# Minibinder variants against the copper chaperone PCu(A)C

The target was the copper chaperone PCu(A)C from Rhodoblastus.

Target sequence: MKLPPLFAATALLLAVAGPAAAQTGAVRVDHPWSRATPAGATAGAAYMTIENVGNADDRLTGVSSDIAATTEIHEMKMADGVMKMRAVTDGLAVPAHGAVALKPGGYHVMLVGLKKPLKTGETVILTLDFAKAGKVEVSAPVMDMTSTGPKMERMKMH

Starting binder sequence: SHKDIEVEISFEEFRKRYPELLGRYEKRAEKGLKDKKTQELLEEILDKFSPILIKRFEELLKQ

Computed backbone of the complex, before any changes:
């Protein structure tokens, strides 16, 4: 009938970090992904969830990638009938025992000056620089232009 | 570099591209609904906004 252990699965989420996750020290990067770009595009974005399972606050201070001239952290905000996008210049806080989602409509990694268009099926290599955890390298699969990101339902199925 | 650039797009500009999606969200928001369906509509809207804002950012870089 119902499975009460499903509520304990919240704690299990940390134990089922799969190949889509990368971790250095107490910081874990879950489900990095990017989206294919149209022809002629020179900017793109990448997304992920960053978890801090440690007892100390950390901060994402930088990102780099070989496929872009520069890589920045940007934030989308909704206010007063407009959508705004701007750079996060002070780095992105990742509190102890917390998580930060980088997703469309929120924070994202902006890839500026792409050397080539991003094509579905390719992989973007990102190096994230954390103040305490140091560098974390992640592989973000390029999803099609209409994708909303990787599906988690398949990982829950038997 | 590009850290000082701020990009804006109005909801009216978005409506031209996705009138049905925005309409479904607005109808629920006017009723004050904050349920899962309303949150899902908002997330879909934000997902569609992302490439529009990124393209606008590219255009500003070319100026």
């Amino acid at each position: 009938m119902k499975l009460p252990p499903l509520f304990a699965a919240t704690a299990l989420l940390l134990a089922v970090a799969g190949p889509a996750a990368a971790q250095t020290g107490a910081v874990r990067v879950d489900h990095p992904w990017s989206r294919a770009t149209p022809a002629g595009a020179t900017a793109g974005a990448a997304y992920m969830t960053i978890e801090n399972v440690g007892n100390a606050d950390d901060r994402l201070t930088g990102v780099s990638s070989d496929i872009a001239a520069t890589t920045e952290i940007h934030e989308m905000k909704m206010a007063d009938g407009v959508m705004k996008m701007r750079a996060v210049t002070d780095g992105l806080a990742v509190p102890a025992h917390g998580a930060v989602a980088l997703k469309p409509g929120g924070y994202h990694v902006m890839l500026v000056g792409l050397k080539k268009p991003l094509k579905t099926g390719e992989t973007v290599i990102l190096t994230l620089d954390f103040a305490k955890a140091g560098k974390v390298e992640v592989s973000a699969p390029v999803m099609d232009m209409t994708s909303t990101g990787p599906k988690m339902e398949r990982m829950k199925m038997h | 570099s590009h850290k000082d650039i701020e990009v804006e797009i109005s909801f009216e500009e978005f409506r031209k591209r996705y009138p049905e999606l925005l309409g479904r969200y607005e109808k629920r928001a006017e009723k004050g609904l904050k349920d899962k369906k309303t949150q899902e509509l908002l997330e879909e809207i934000l997902d569609k906004f992302s490439p529009i804002l990124i393209k606008r950012f590219e255009e500003l870089l070319k100026q």

All structures and outcomes described here were predicted by computation, and none was checked by experiment.

## H2->K

The H2->K mutant was inferior by the score to the starting design, which remained the parent sequence. H2, in the binder's N-terminal loop, had rested against target E72. Lysine could in principle pair with that glutamate, but the mutant could not be placed reliably on the target, so no new contacts were available to explain the loss.

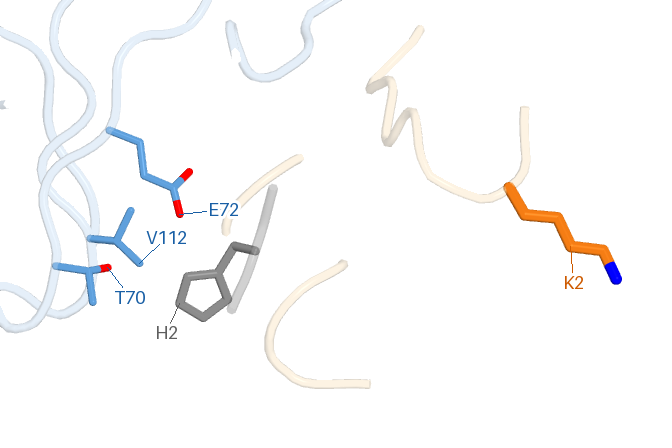
H2->K laid onto the parent's pose, with the old side chain in gray, the new one in orange, and target T70, E72 and V112 in blue. Each close-up shows one of several predicted models, with close polar atoms joined by dashes; the description keeps to bonds found in a majority of the models.

## V7->L

V7->L gave a far inferior score. In binder strand 1, V7 had formed a backbone hydrogen bond with target M85 and packed against the same residue, whereas the mutant had no dependable binding geometry. Leucine is similarly hydrophobic but lacks the β-branching that suits valine to a strand, which may have weakened the pairing.

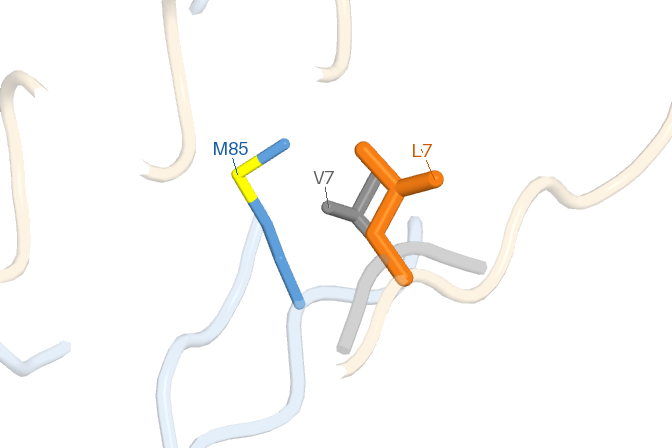
V7->L beside target M85.

## K3->T/F57->I

By the score, K3->T/F57->I was far inferior to the parent sequence. Binder loop residue K3 had touched target E72 and A87, while F57 in helix 3 had lain against target H74, M85, M110 and V112. The mutant's placement was uncertain. Isoleucine probably could not cover that broad, mostly nonpolar patch as a phenyl ring did, although the effects of the two edits were not separated.

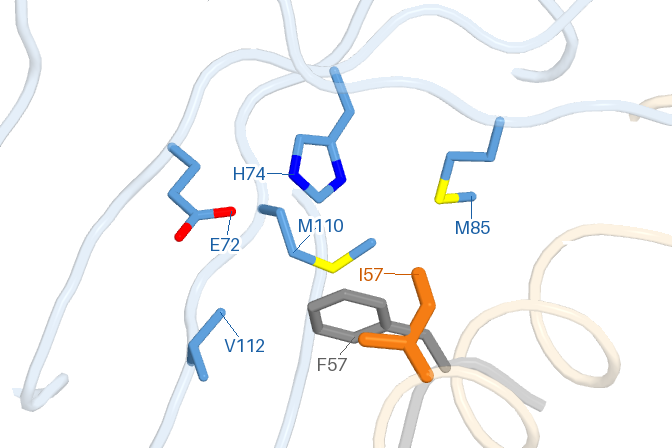
F57->I among target E72, H74, M85, M110 and V112.

## V7->F

The V7->F mutant also proved far inferior by the score. No well-defined complex replaced the one in which valine had paired with target M85. Phenylalanine is generally comfortable in strands, so the result suggested that the size and shape of this side chain mattered beyond its strand preference.

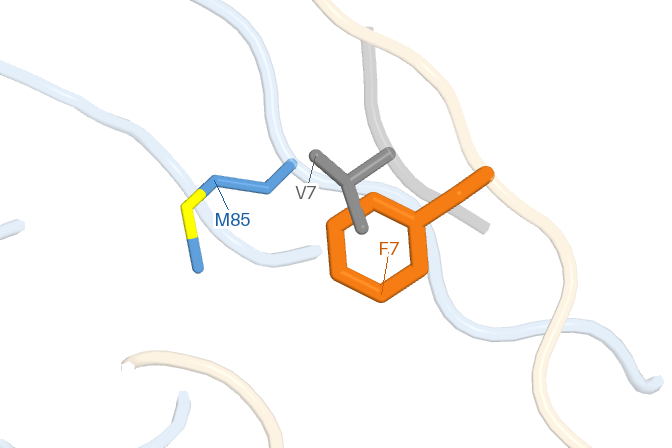
V7->F next to target M85.

## L46->R

With L46->R, the score was far inferior to that of the parent sequence. L46 in binder helix 3 had sat against target loop residue G105, and the mutant lacked a trustworthy pose. Glycine lets a neighbouring helix approach closely, which may have left little room to accommodate and solvate a long, charged side chain.

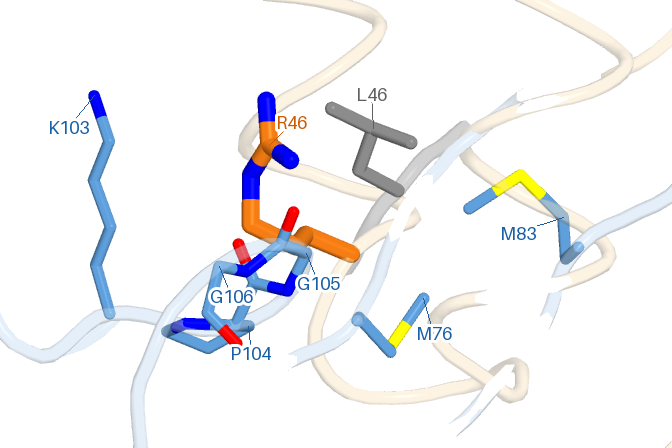
L46->R laid onto the parent's pose, with target M76, M83, K103, P104, G105 and G106.

## V7->E

V7->E was far inferior by the score, and valine was retained. The contacts with target M85 gave way to an unresolved binding mode. Glutamate forms strands less readily and would put a charge beside a methionine. Taken with the leucine and phenylalanine mutants, this pointed to a preference for a compact, nonpolar, β-branched residue.

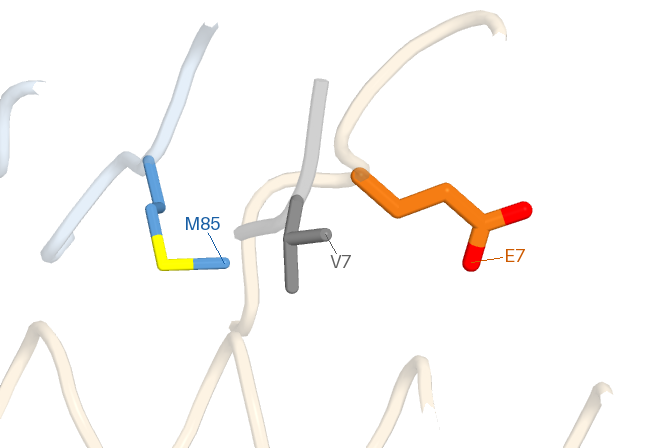
V7->E superimposed on the parent's pose near target M85.

## F11->I/L46->A

The F11->I/L46->A mutant was superior by the score and became the parent sequence. In binder helix 1, I11 kept the backbone hydrogen bond to target G81 and the packing on target M78 and G81, but gave up the phenylalanine's contact with M83. In helix 3, where leucine had packed against target G105, A46 only grazed target M76, M83, P104 and G105. Binder E8 also gained a contact with target V82. Smaller side chains may have let the binder settle differently, but this mutant alone could not show which edit helped.

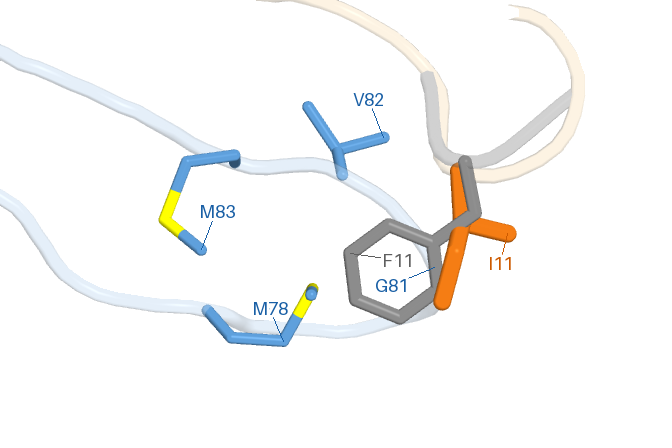
F11->I with target M78, G81, V82 and M83.

## I11->F

The reversal I11->F left the score essentially unchanged, so the parent sequence kept I11. Both residues packed on target M78 and G81 and made the backbone hydrogen bond to G81, although the mutant lost the salt bridge from binder E8 to target K84. Because it differed from the start only by L46->A, the preceding improvement was most plausibly due to the alanine.

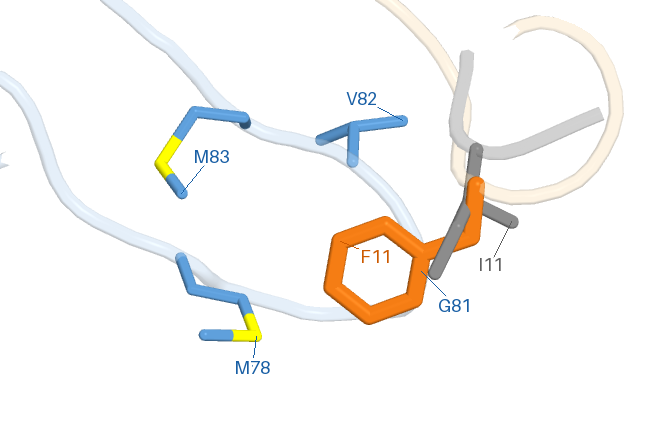
I11->F with target M78, G81, V82 and M83.

## E6->W

E6->W produced an inferior score and was not kept. In the binder's N-terminal loop, E6 had packed on target R86, whereas tryptophan spread across target E75, K77, K84, M85 and R86. Binder D4 gained a salt bridge to target R86, and binder L42 reached target M78. However, binder H2 lost its hydrogen bond and packing with target E72, and binder V7 no longer packed on target M85. The large ring appeared to add contacts at the expense of more useful ones nearby.

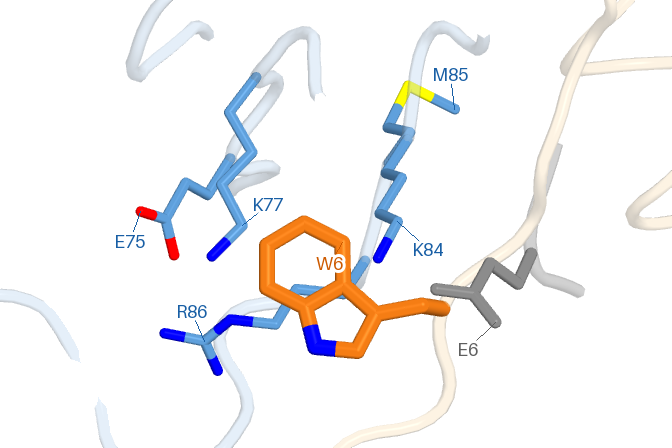
E6->W alongside target E75, K77, K84, M85 and R86.

## E43->Y/L53->W

The score placed E43->Y/L53->W as far inferior to the parent sequence. Both positions lay in binder helix 3, where E43 had formed a salt bridge with target K103 and L53 had nestled among target M76, M83 and M85. No reliable arrangement was predicted for the mutant. Loss of the charge pair, crowding of the methionines by tryptophan, or both could have been responsible.

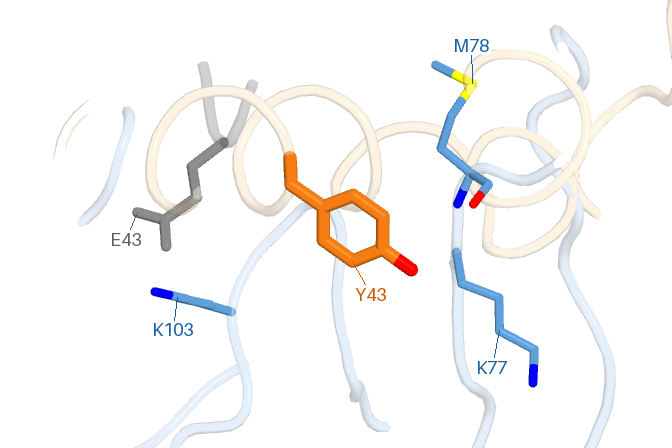
E43->Y laid onto the parent's pose, with target K77, M78 and K103.

## E58->K

The charge reversal E58->K was far inferior by the score. Near the end of binder helix 3, E58 had packed along target A41, T42 and A43 and hydrogen-bonded to the backbone of the latter two. With lysine, the binder's position was poorly determined. A carboxylate can accept hydrogen bonds from backbone amides and lysine's amino group cannot, so the edit probably removed an anchor.

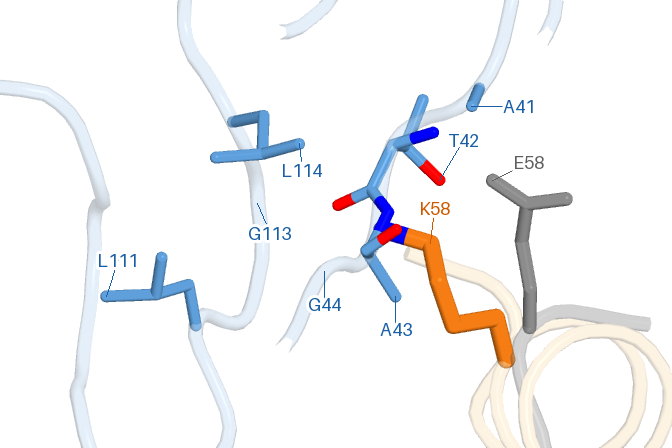
E58->K overlaid on the parent's pose, with target A41, T42, A43, G44, L111, G113 and L114.

## F57->T

F57->T likewise yielded a far inferior score, leaving the parent sequence as it was. The binder's ring had covered target H74, M85, M110 and V112, and without it no convincing complex emerged. Threonine was presumably too small and polar for this patch. The result agreed with the earlier double mutant containing F57->I and showed that an edit at this position alone could cause a large loss.

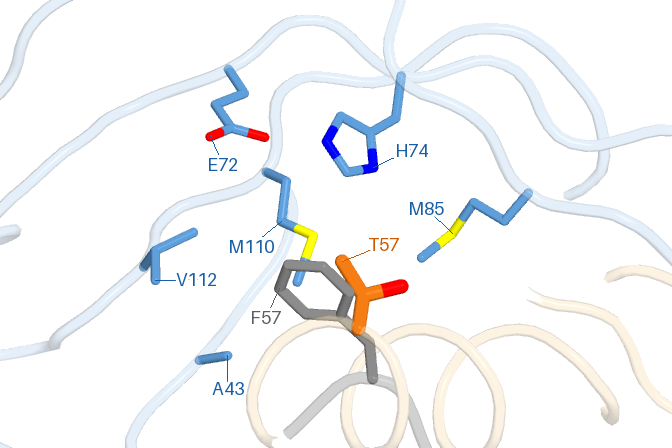
F57->T among target A43, E72, H74, M85, M110 and V112.

## S50->E

S50->E was superior by the score and was carried forward. In binder helix 3, serine had hydrogen-bonded to target Y47 and touched M76. Glutamate kept both interactions, added hydrogen bonds to target H108 and the backbone of G105, and also packed against target Y47, P104 and H108. Its longer reach to these polar groups probably explained the gain. Elsewhere, binder E6 gained packing on target K84, while binder E8 lost its salt bridge to that lysine, and binder D47 and E58 lost packing on target P104 and T42, respectively.

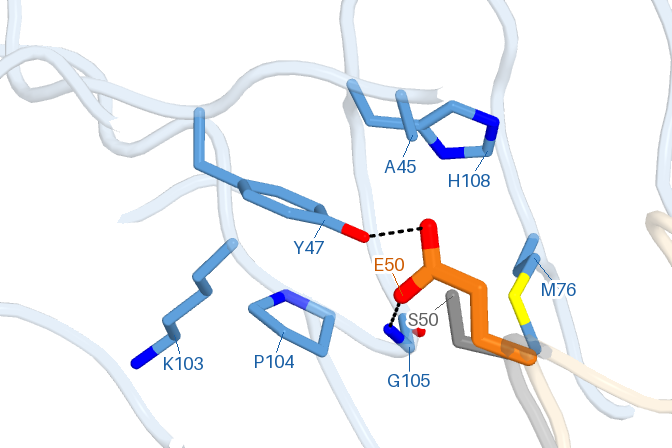
S50->E surrounded by target A45, Y47, M76, K103, P104, G105 and H108.

## E26->L/I54->V

Against the new parent sequence, E26->L/I54->V was far inferior by the score. Position 26 in binder helix 2 made no persistent target contact with either side chain. In helix 3, I54 had packed on target A43, M85 and M110, and the shorter valine no longer reached M85. Other contacts shifted as well: binder L42 replaced F49 against target M78, and binder E43 gained a salt bridge to target K103. Looser nonpolar packing was a plausible cause, but an effect of E26->L on the binder itself could not be excluded.

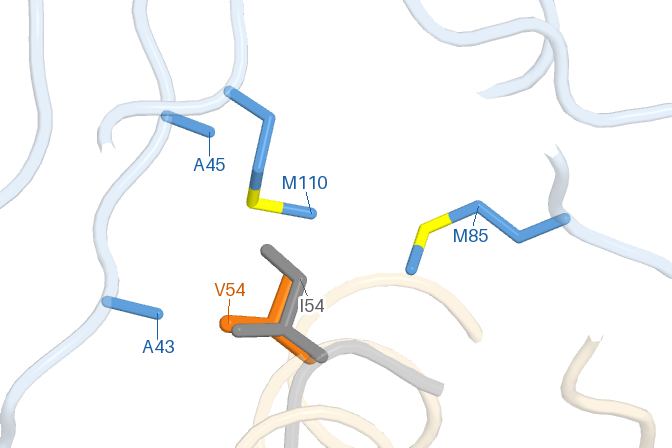
I54->V with target A43, A45, M85 and M110.

## E8->Y

An inferior score followed E8->Y, which was set aside. In binder strand 1, tyrosine lay against target V82 and K84 just as glutamate had. Binder I9 and F14 gained packing on target M83 while binder L53 lost it. Binder E50 traded its hydrogen bond to target H108 for a salt bridge with target R35, and binder H2 lost a hydrogen bond to target T70. These shifts, or the removal of a negative charge beside target K84, may have accounted for the decline.

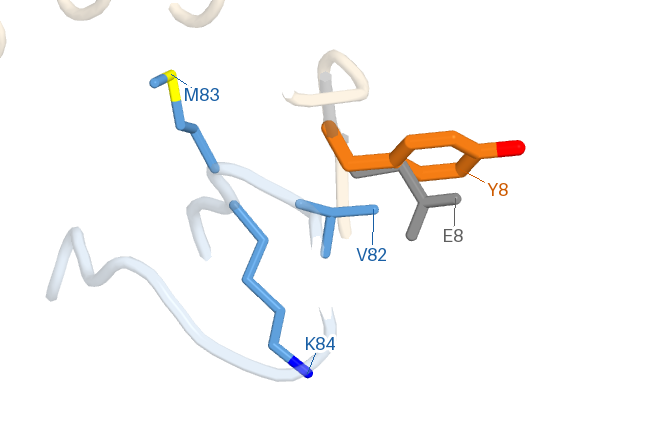
E8->Y beside target V82, M83 and K84.

## P51->Q

The P51->Q mutant was far superior by the score and took over as the parent sequence. P51 had made no consistent target contact, and glutamine only brushed target R35 and M145. Binder L53 exchanged a contact with target M76 for one with K84, and binder K3 lost its packing on target E72. These small changes did not explain so large a gain. Proline lacks the amide hydrogen needed within a helix, so its removal may have regularized binder helix 3, which carried much of the interface.

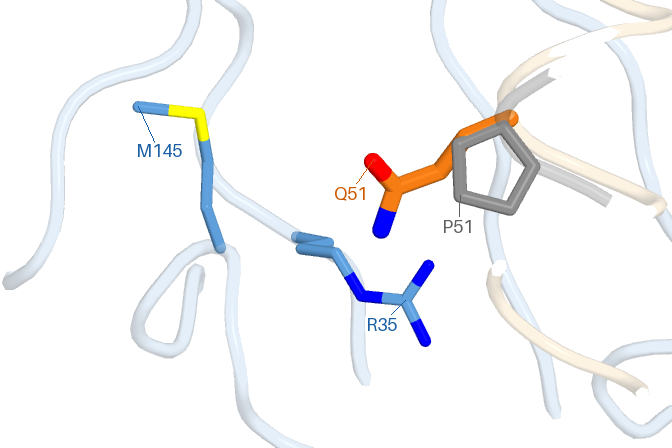
P51->Q near target R35 and M145.

## I54->W

By the score, I54->W was far inferior, and isoleucine stayed. Tryptophan contacted the same target residues, M85 and M110. One helical turn away, however, binder E50 lost its hydrogen bond to the target G105 backbone and its packing on target H108, while gaining a salt bridge to target R35. Binder E6 also lost its salt bridge with target R86. The bulky indole may have displaced helix 3 enough to disturb these interactions.

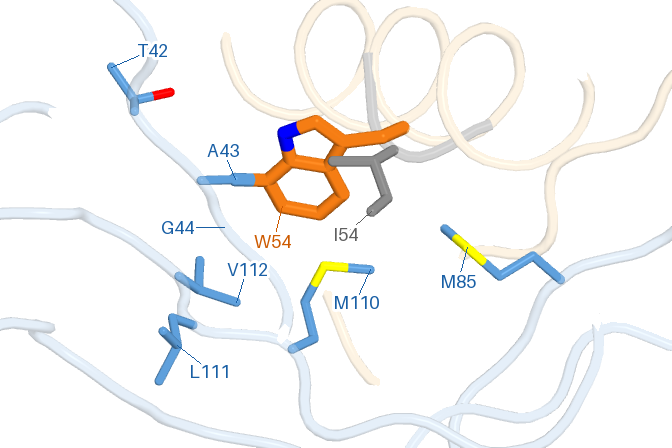
I54->W among target T42, A43, G44, M85, M110, L111 and V112.

## A46->L

A46->L was comparable by the score to the parent sequence, which kept alanine. Binder A46 had made only glancing contact with target P104 and G105, and leucine skimmed these along with target M76 and M83. The earlier advantage of alanine thus seemed to depend on the surrounding sequence, which by now included I11, E50 and Q51.

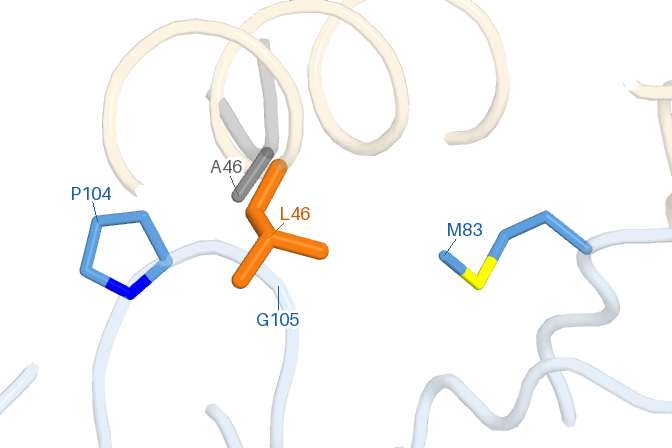
A46->L with target M83, P104 and G105.

## Final sequence and target preferences

The best design carried F11->I/L46->A/S50->E/P51->Q. It was far superior to the start by the score, and its interface was predicted with confidence.

Final binder sequence: SHKDIEVEISIEEFRKRYPELLGRYEKRAEKGLKDKKTQELLEEIADKFEQILIKRFEELLKQ

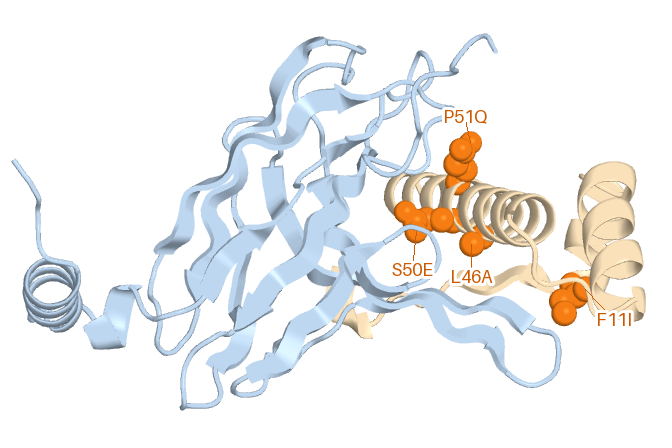
The whole final complex, with the target in pale blue, the binder in pale orange and the side chains that differ from the start as orange spheres.

The predictions favored a binder that paired a strand with the target and laid a helix across its methionine-rich face. Binder V7, I9 and I11 made backbone hydrogen bonds to target M85, M83 and G81, respectively. Valine was preferred at position 7, whereas position 11 accepted isoleucine or phenylalanine. Binder E6 and E8, near target R86 and K84, fared better than the aromatic replacements tried, and binder H2, beside target E72, better than lysine.

On helix 3, the predictions favored medium-sized aliphatic residues at L53 and I54, collectively facing target M83, M85 and M110, although the evidence for L53 came from a double mutant. They also favored an aromatic ring at F57 and glutamates at positions 50 and 58, the first reaching target Y47 and the G105 backbone and the second the backbone of target T42 and A43. Glutamine was much preferred to proline at binder position 51, and alanine or leucine served at 46. The binder features predicted to be costly were a proline within this helix, arginine at 46, lysine at 58, tryptophan at 54, loss of the ring at 57, and larger or charged residues at 7.